The target is phosphinothricin N-acetyltransferase.

Target sequence: MHRVTGRTPTIRSATVDDAAGCAAVYAPYVRDTAVTFEVDPPSAKVVAGRIAASLAAHAWLVLEDAGRVTGFAYGCPHRERPAYRWACDVSVYLEPGRRRTGAGRALYEALLPRLAERGLRTAVAGITLPNDASIGLHRALGFEPVGTYRAIGYKLGAWHDVAWLQRPLGTAGSDPPAEPT

Starting minibinder sequence: SKEEFFKLIKEKLEEYKKQGDLNKFYGAVYYSFELRRGQKTADKFAELFADALETGDWEKFLEAVKKL

Predicted starting complex, target first:
């Protein structure tokens, strides 16, 4: 931690006021890549609603540099049926200049313990292929491959494969598990 | 069913209003819409909820949510 450098980025919990910055980071991925299967970039107002939803029972963190949001990571529910309520999906997005700086790892290292503290037991990530950098990041953080859906999404004139990876959150807890908070 | 889901939303709104924890209500219902009906529907719910917070008109909120 460098407390004296004015250019050292920090990681903190988001508020809804970070929505414009998060929307700005996210929009190029939505328009120009298949990293996300969303096709229309959401507005800041829409992203604010997503931040609020995640903060209610998960977590949303931002990477901030000199007052500007330059990346974010968050958790959300994996699937609707109640047996899934201890599983969460996780995602990370960085502006291009941050992708090879260790920022994604730092965001996940901060995010995953917070999800564990809420009682979540499993983090799941879907990664559109090819994406060796993201696969490497997730594996370095203890995610293990589950499988690959082939030709599962159509975007930007092509079919895309999605690799799925998972890892445990925290140590094995009680059985039956306590409800997440 | 759609009708059963709406009934649950009504019941949960009243429960969380009494507890003072509208954030938990919001998050639970947002993701129920997202996972069942897709992200566009969830984002419409988010707008309706924000409007209800500003106006205090929860009857209008419920009527609009019923139509999602």
């Amino acid at each position: 931690m460098h407390r004296v450098t004015g250019r050292t980025p920090t990681i903190r919990s988001a508020t809804v006021d970070d929505a414009a910055g998060c929307a700005a980071v996210y929009a190029p991925y939505v328009r120009d890549t298949a990293v996300t299967f969303e096709v229309d970039p959401p507005s800041a107002k829409v992203v604010a609603g997503r931040i609020a939803a995640s903060l209610a029972a998960h977590a949303w963190l931002v990477l901030e540099d000199a007052g500007r949001v330059t990346g974010f990571a968050y958790g959300c529910p994996h699937r609707e049926r109640p047996a899934y309520r201890w599983a969460c999906d996780v995602s990370v997005y960085l502006e291009p200049g941050r992708r090879r700086t260790g920022a994604g790892r730092a965001l996940y290292e901060a995010l995953l313990p917070r999800l564990a503290e809420r009682g979540l037991r499993t983090a799941v990530a879907g990664i559109t292929l090819p994406n060796d950098a993201s696969i490497g990041l997730h594996r370095a953080l203890g995610f293990e491959p589950v499988g690959t859906y082939r030709a599962i999404g159509y975007k930007l004139g092509a079919w895309h494969d999605v690799a799925w990876l998972q890892r445990p959150l925290g140590t094995a807890g009680s059985d039956p598990p306590a409800e997440p908070t | 069913s759609k009708e059963e889901f709406f009934k649950l939303i009504k019941e949960k709104l009243e429960e969380y209003k009494k507890q003072g924890d509208l954030n938990k209500f919001y998050g639970a219902v947002y993701y129920s819409f997202e996972l069942r009906r897709g992200q566009k529907t969830a984002d419409k719910f988010a707008e309706l909820f924000a409007d209800a917070l500003e106006t205090g008109d929860w009857e209008k909120f419920l009527e609009a949510v019923k139509k999602l």

Every structure and outcome here reflects how a prediction model sees the interface, and none comes from a laboratory measurement.

The first design carries D43Y in the binder's helix 3, and predicted affinity falls sharply from that of the starting sequence. The aspartate rests against target V46 and forms a salt bridge with target R50. The tyrosine keeps V46, reaches target D40 and P42, and hydrogen bonds to target E38 and the backbone of D40, but the salt bridge is gone. The binder also shifts, gaining contacts along helix 2 while its K24 loses hydrogen bonds to the target backbone. The new contacts apparently cannot replace a short acidic side chain paired with R50, and the starting sequence remains the running best.

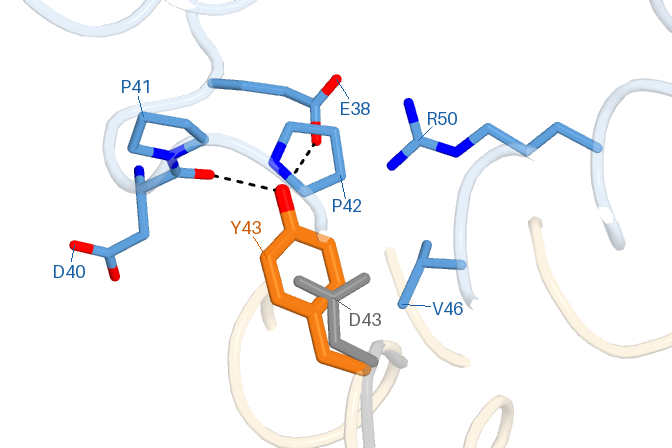
D43Y is shown with the old binder laid onto the new pose, the old side chain in gray, the new one in orange, and target E38, D40, P41, P42, V46 and R50 in blue. Only one of the repeated predictions is pictured each time, with dashes for its possible hydrogen bonds; the text counts only contacts that most of the models share.

With A50F, further along helix 3, computed binding goes up. The alanine has no consistent contact with the target, whereas the phenylalanine brushes target G49 and A52. Such small residues leave room on the face of a helix, and an aromatic ring plausibly covers surface that a methyl group cannot reach, although the modelled contact is light. This design becomes the running best.

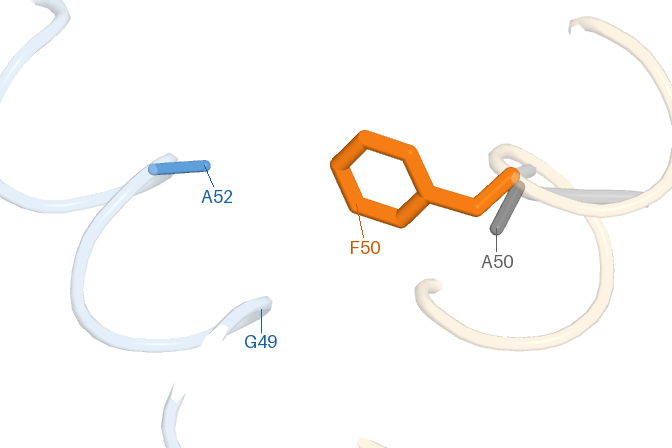
A50F is shown beside target G49 and A52.

D43N, made on top of A50F, scores far below the running best. The aspartate's contacts are with target V46 and R50, but with asparagine the binder cannot be placed reliably, so there are no new contacts to read. Asparagine has nearly the same size and shape and lacks the charge, which suggests that the salt bridge to R50 is what matters. D43 stays.

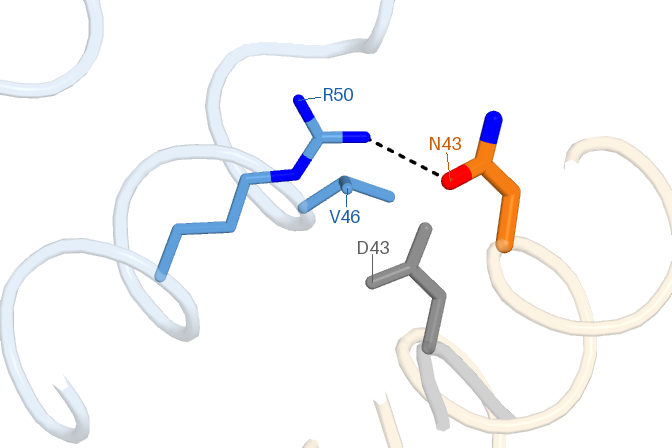
D43N is shown with target V46 and R50.

The next design combines N23M and G27V in helix 2, and it is computed to be strongly unfavorable. In the running best, binder N23 grazes target A56, and binder G27 lies lightly against target A53 and A56. The mutant has no dependable docking arrangement. Glycine lets helices approach closely, so a branched valine may hold them apart, but its effect cannot be separated from that of the methionine. Neither mutation is kept.

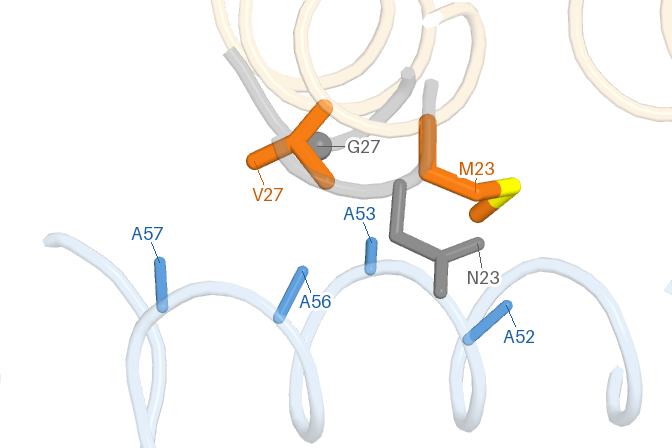
G27V and N23M appear with target A52, A53, A56 and A57.

When Y31N and S32A are made together in helix 2, predicted affinity falls a long way. Binder Y31 lies against target A53, S54, C76 and P77 and hydrogen bonds to the backbone of S54, while the asparagine retains only P77. Position 32 has no lasting target contact as either serine or alanine. A salt bridge appears between binder D51 and target K45, without making up the difference. Losing the ring's packing may be costly in this particular setting, though the pair does not isolate it. The running best still carries only A50F.

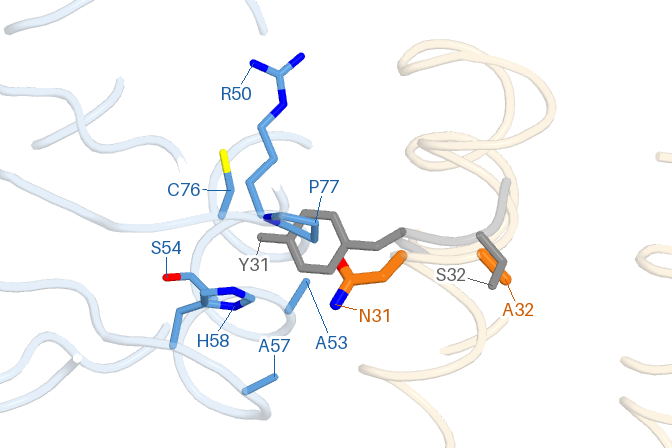
Y31N and S32A are shown among target residues including A53, S54, C76 and P77.

Pairing G27L with R36N, both in helix 2, sends computed binding steeply down. The leucine puts bulk where binder G27 skims target A53 and A56, and the asparagine replaces an arginine that leans on target E80 and forms a salt bridge with it. No trustworthy pose emerges for the mutant. Either change could be responsible, but this is another design in which a larger residue at position 27 accompanies an uncertain pose, so crowding is a reasonable suspicion. Both are set aside.

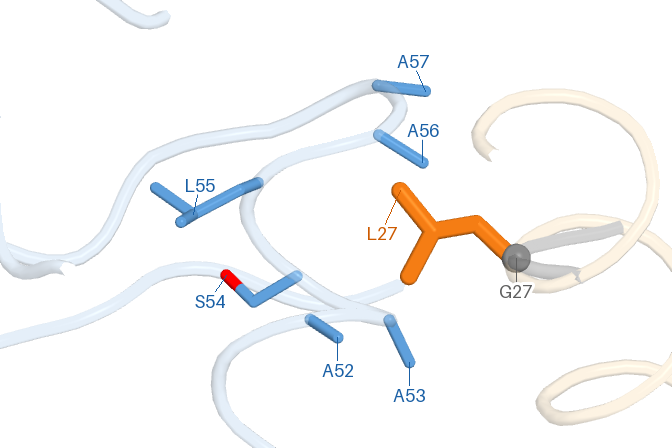
G27L is shown with the variant laid onto the earlier design's pose, next to target A52 through A57.

Y26A and L35A shorten two side chains of helix 2, and the design scores above the running best. Binder Y26 sits against target G49, A52 and A53 and hydrogen bonds to the backbone of G49, whereas the alanine only just reaches A52. Binder L35 lies on target R79 and E80, and its replacement merely grazes E80.

The binder also settles differently. Its Y30 gains packing against target G49 and R50 and its N23 meets target V16. Its K24 gives up hydrogen bonds to the backbone of target A56 and T181, but also leaves the neighborhood of the like-charged target R118. Removing bulk probably allows a better overall fit, though neither mutation can be credited alone. Both join A50F in the running best.

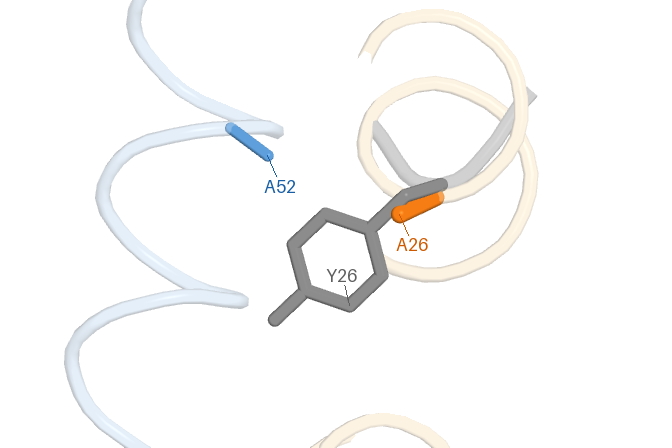
Y26A is shown near target A52, with the old binder laid onto the new pose.

K18E reverses a charge in helix 1 and leaves predicted affinity about where it is. Neither the lysine nor the glutamate makes a persistent contact with the target, so the charge is presumably too remote to matter. The mutation is not carried forward.

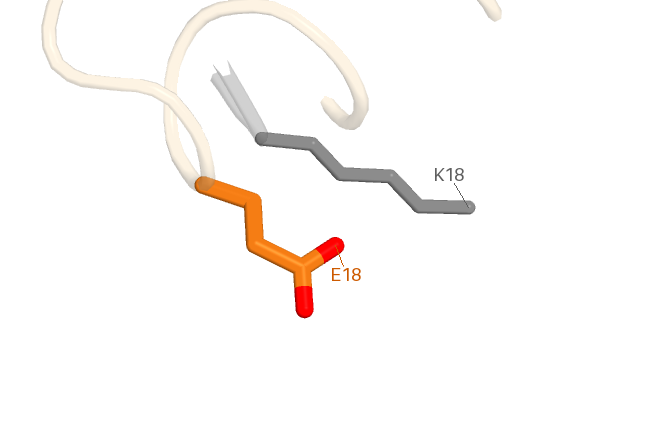
K18E is shown, with no target residue near enough to draw.

The combination of A28V and Y31N in helix 2 is computed to be favorable. Binder A28 has no stable target contact, and the valine just reaches target A56. In the current pose, binder Y31 lies against target A53, A57, H58 and P77 and hydrogen bonds to H58. The asparagine has a smaller footprint, resting on A53 and hydrogen bonding to its backbone.

Y31N was earlier part of a design that scored far below its parent, and there it touched only target P77. Both the pose and the accompanying mutation now differ, so the amide may have found a backbone partner that it previously lacked, or the valine may supply the gain. Both mutations enter the running best, alongside Y26A, L35A and A50F.

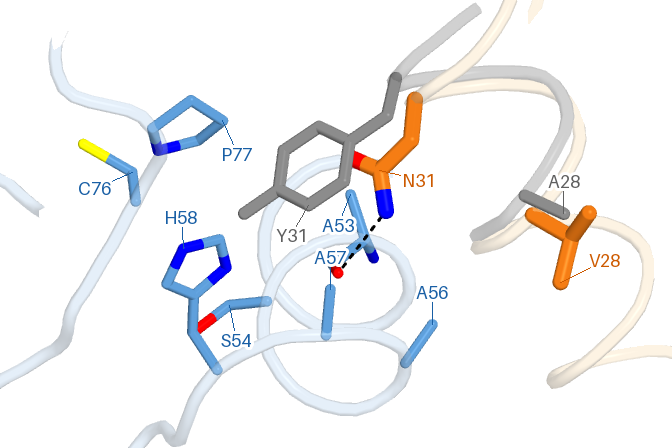
Y31N and A28V are shown with target residues including A53, A56, H58 and P77.

A design with G27M in helix 2 and D43E in helix 3 scores far below this running best. Beforehand, binder G27 is in light contact with target A52, A53 and A56, and binder D43 holds target V46 and R50 despite the nearby negative charge of target E38. Afterwards the binder's placement is too uncertain to interpret. Glutamate preserves the charge but adds length, while methionine, however flexible, needs much more room than glycine. Crowding at position 27 would fit the valine and leucine designs too, but D43E may contribute, and both mutations are dropped.

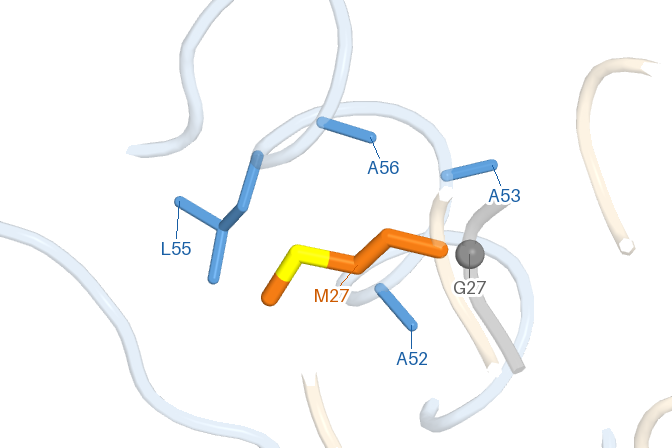
G27M is shown facing target A52, A53, L55 and A56.

With V29A and S32A in helix 2, computed binding is essentially unchanged. Neither position engages the target steadily before or after, and a new contact between binder D51 and target K45 brings no evident benefit. The tolerance of S32A here hints that the earlier loss with Y31N and S32A owed more to the asparagine, although the backgrounds differ. The running best is retained.

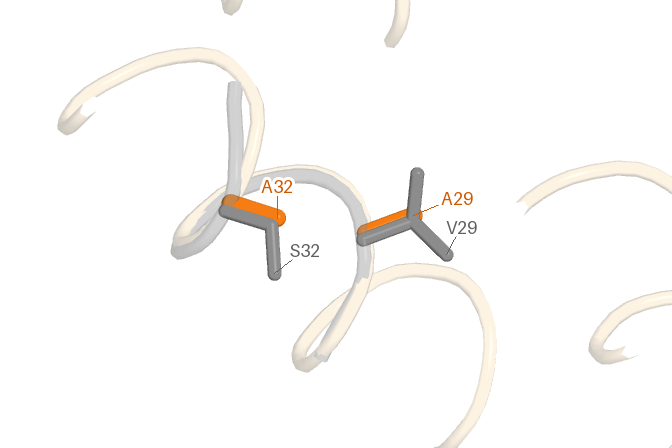
V29A and S32A are shown, with no target residue close enough to include.

Q19A in helix 1 and K66R in helix 4 together score about level with the running best. One removes an amide and the other exchanges basic side chains, but old and new residues alike lack regular contact with the target, which probably accounts for the flat result. Neither is adopted.

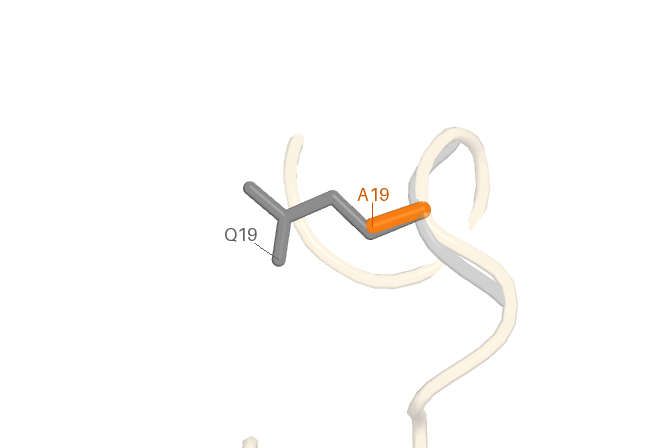
Q19A is shown without target residues, since none lies nearby.

Q39E and D43E put two glutamates on helix 3, and predicted affinity falls. Binder Q39 only brushes target R50, while E39 forms a salt bridge with it but also sits near target E38. Binder E43 keeps the aspartate's contacts with target V46 and R50, and likewise lies close to E38. Elsewhere, binder Y30 loses its packing against R50, and binder E47 loses a hydrogen bond to target S43.

An added salt bridge is therefore no guarantee of a better prediction. Extra negative charge beside target E38 may be repulsive, and the glutamates may disturb the arrangement around R50, but the cost cannot be assigned to either one. Q39 and D43 remain.

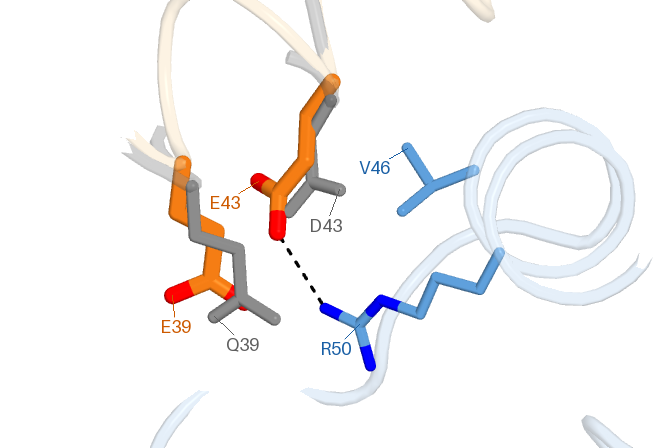
D43E and Q39E appear alongside target V46 and R50.

The design carrying E15K in helix 1 and A64E in helix 4 is computed to be roughly neutral. Both mutations alter charge at positions with no sustained target contact in either form, so the interface seems not to feel them. The running best stands.

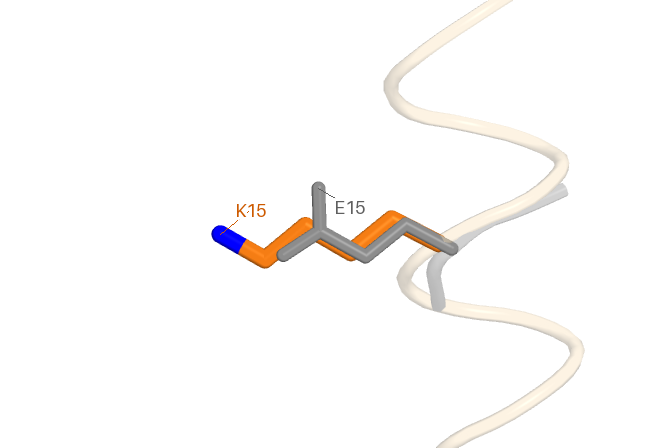
E15K is shown, with the target too distant to be drawn.

V29A on its own makes no appreciable difference to predicted affinity. Although it lies on helix 2 beside binder Y30, position 29 has no consistent contact with the target as valine or alanine. This agrees with its earlier pairing with S32A, and the valine stays.

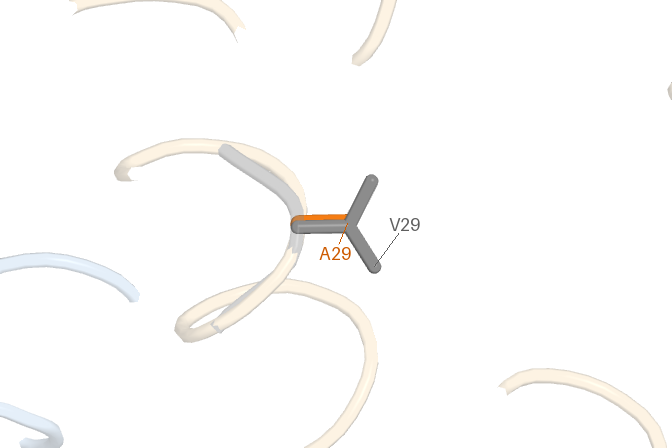
V29A is shown, with no target residue within drawing range.

Under K7Q and Q19A, both in helix 1, computed binding holds about steady. Neither site has a lasting target contact before or after mutation. As with the other changes to this helix, the likely reason is that they lie outside the interface, and they are not kept.

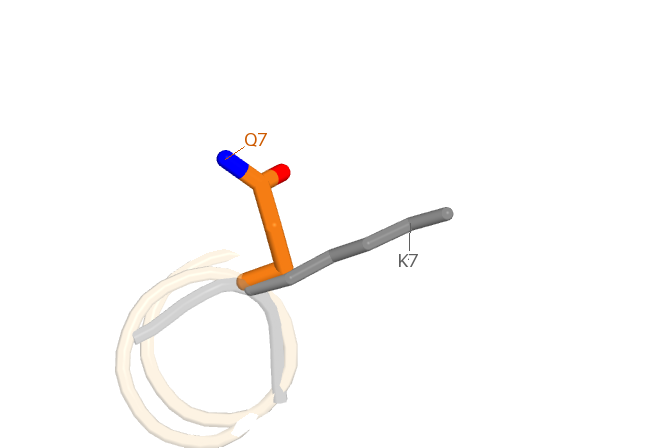
K7Q is shown, with no target residue close enough to appear.

E34L in helix 2 scores about the same as the running best. The glutamate makes no stable contact with the target, whereas the leucine settles against target P77. A nonpolar side chain is a chemically reasonable partner for a proline ring, and the contacts do not explain why it brings no gain. The binder keeps E34.

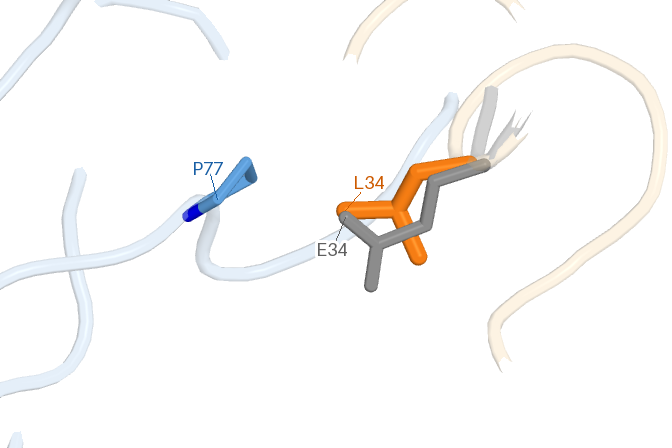
E34L is shown next to target P77.

E11R reverses a charge in helix 1, and predicted affinity is much the same. Neither the glutamate nor the longer arginine finds a steady partner on the target, so the running best does not change.

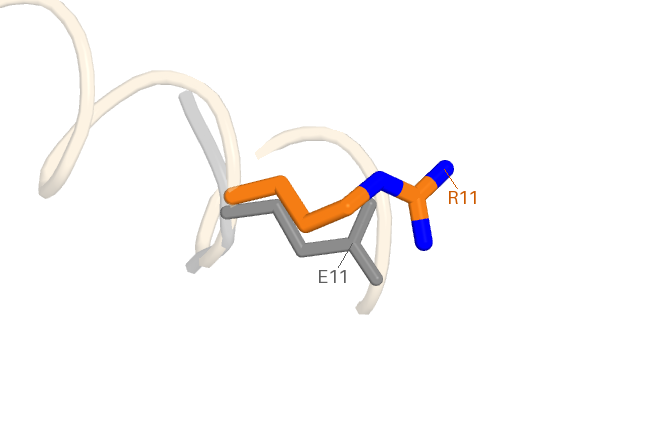
E11R is shown, with no target residue nearby to draw.

The best design overall carries Y26A, A28V, Y31N, L35A and A50F. It scores far above the starting design, and its interface is predicted with confidence.

Final sequence: SKEEFFKLIKEKLEEYKKQGDLNKFAGVVYNSFEARRGQKTADKFAELFFDALETGDWEKFLEAVKKL

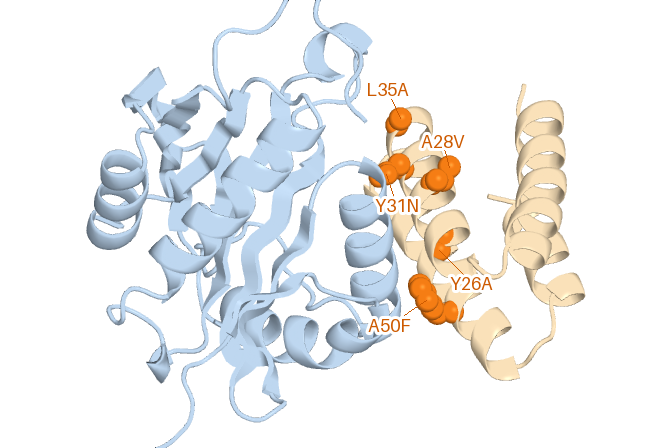
The whole final complex is shown with the target in pale blue, the binder in pale orange, and the side chains that differ from the start as orange spheres.

For this target, the predictions favor a binder that lays helices 2 and 3 closely against the target helix running through K45 to A57, with nonpolar packing over its glycine and alanines and acidic partners for its basic residues. On binder helix 3, position 43 is best served by aspartate, which rests on target V46 and pairs with R50. Tyrosine and asparagine there each lower predicted affinity greatly, and both designs containing glutamate score below their parent. The aromatic F50 is favorable as a single mutation, and in the final model it lies against target V16, K45 and A48. Binder E47 hydrogen bonds to target S43 and touches V46, while binder D51 and E54 form salt bridges with target K45, although these acidic residues were never varied.

On binder helix 2, N23 meets target V16, the ring of Y30 covers target G49, R50 and A53, and the amide of N31 hydrogen bonds to the backbone of A53. The predictions favor alanines at 26 and 35 as a pair and, in that setting, valine at 28 together with asparagine at 31. They also favor keeping glycine at 27, since every design with a larger residue there lacks a reliable pose, though each carries a second mutation. The changes to avoid are thus bulk at binder position 27, loss of the negative charge at 43, and glutamates at both 39 and 43 near target E38. The mutations tried in helices 1 and 4 and at positions 29 and 34 leave computed binding about the same.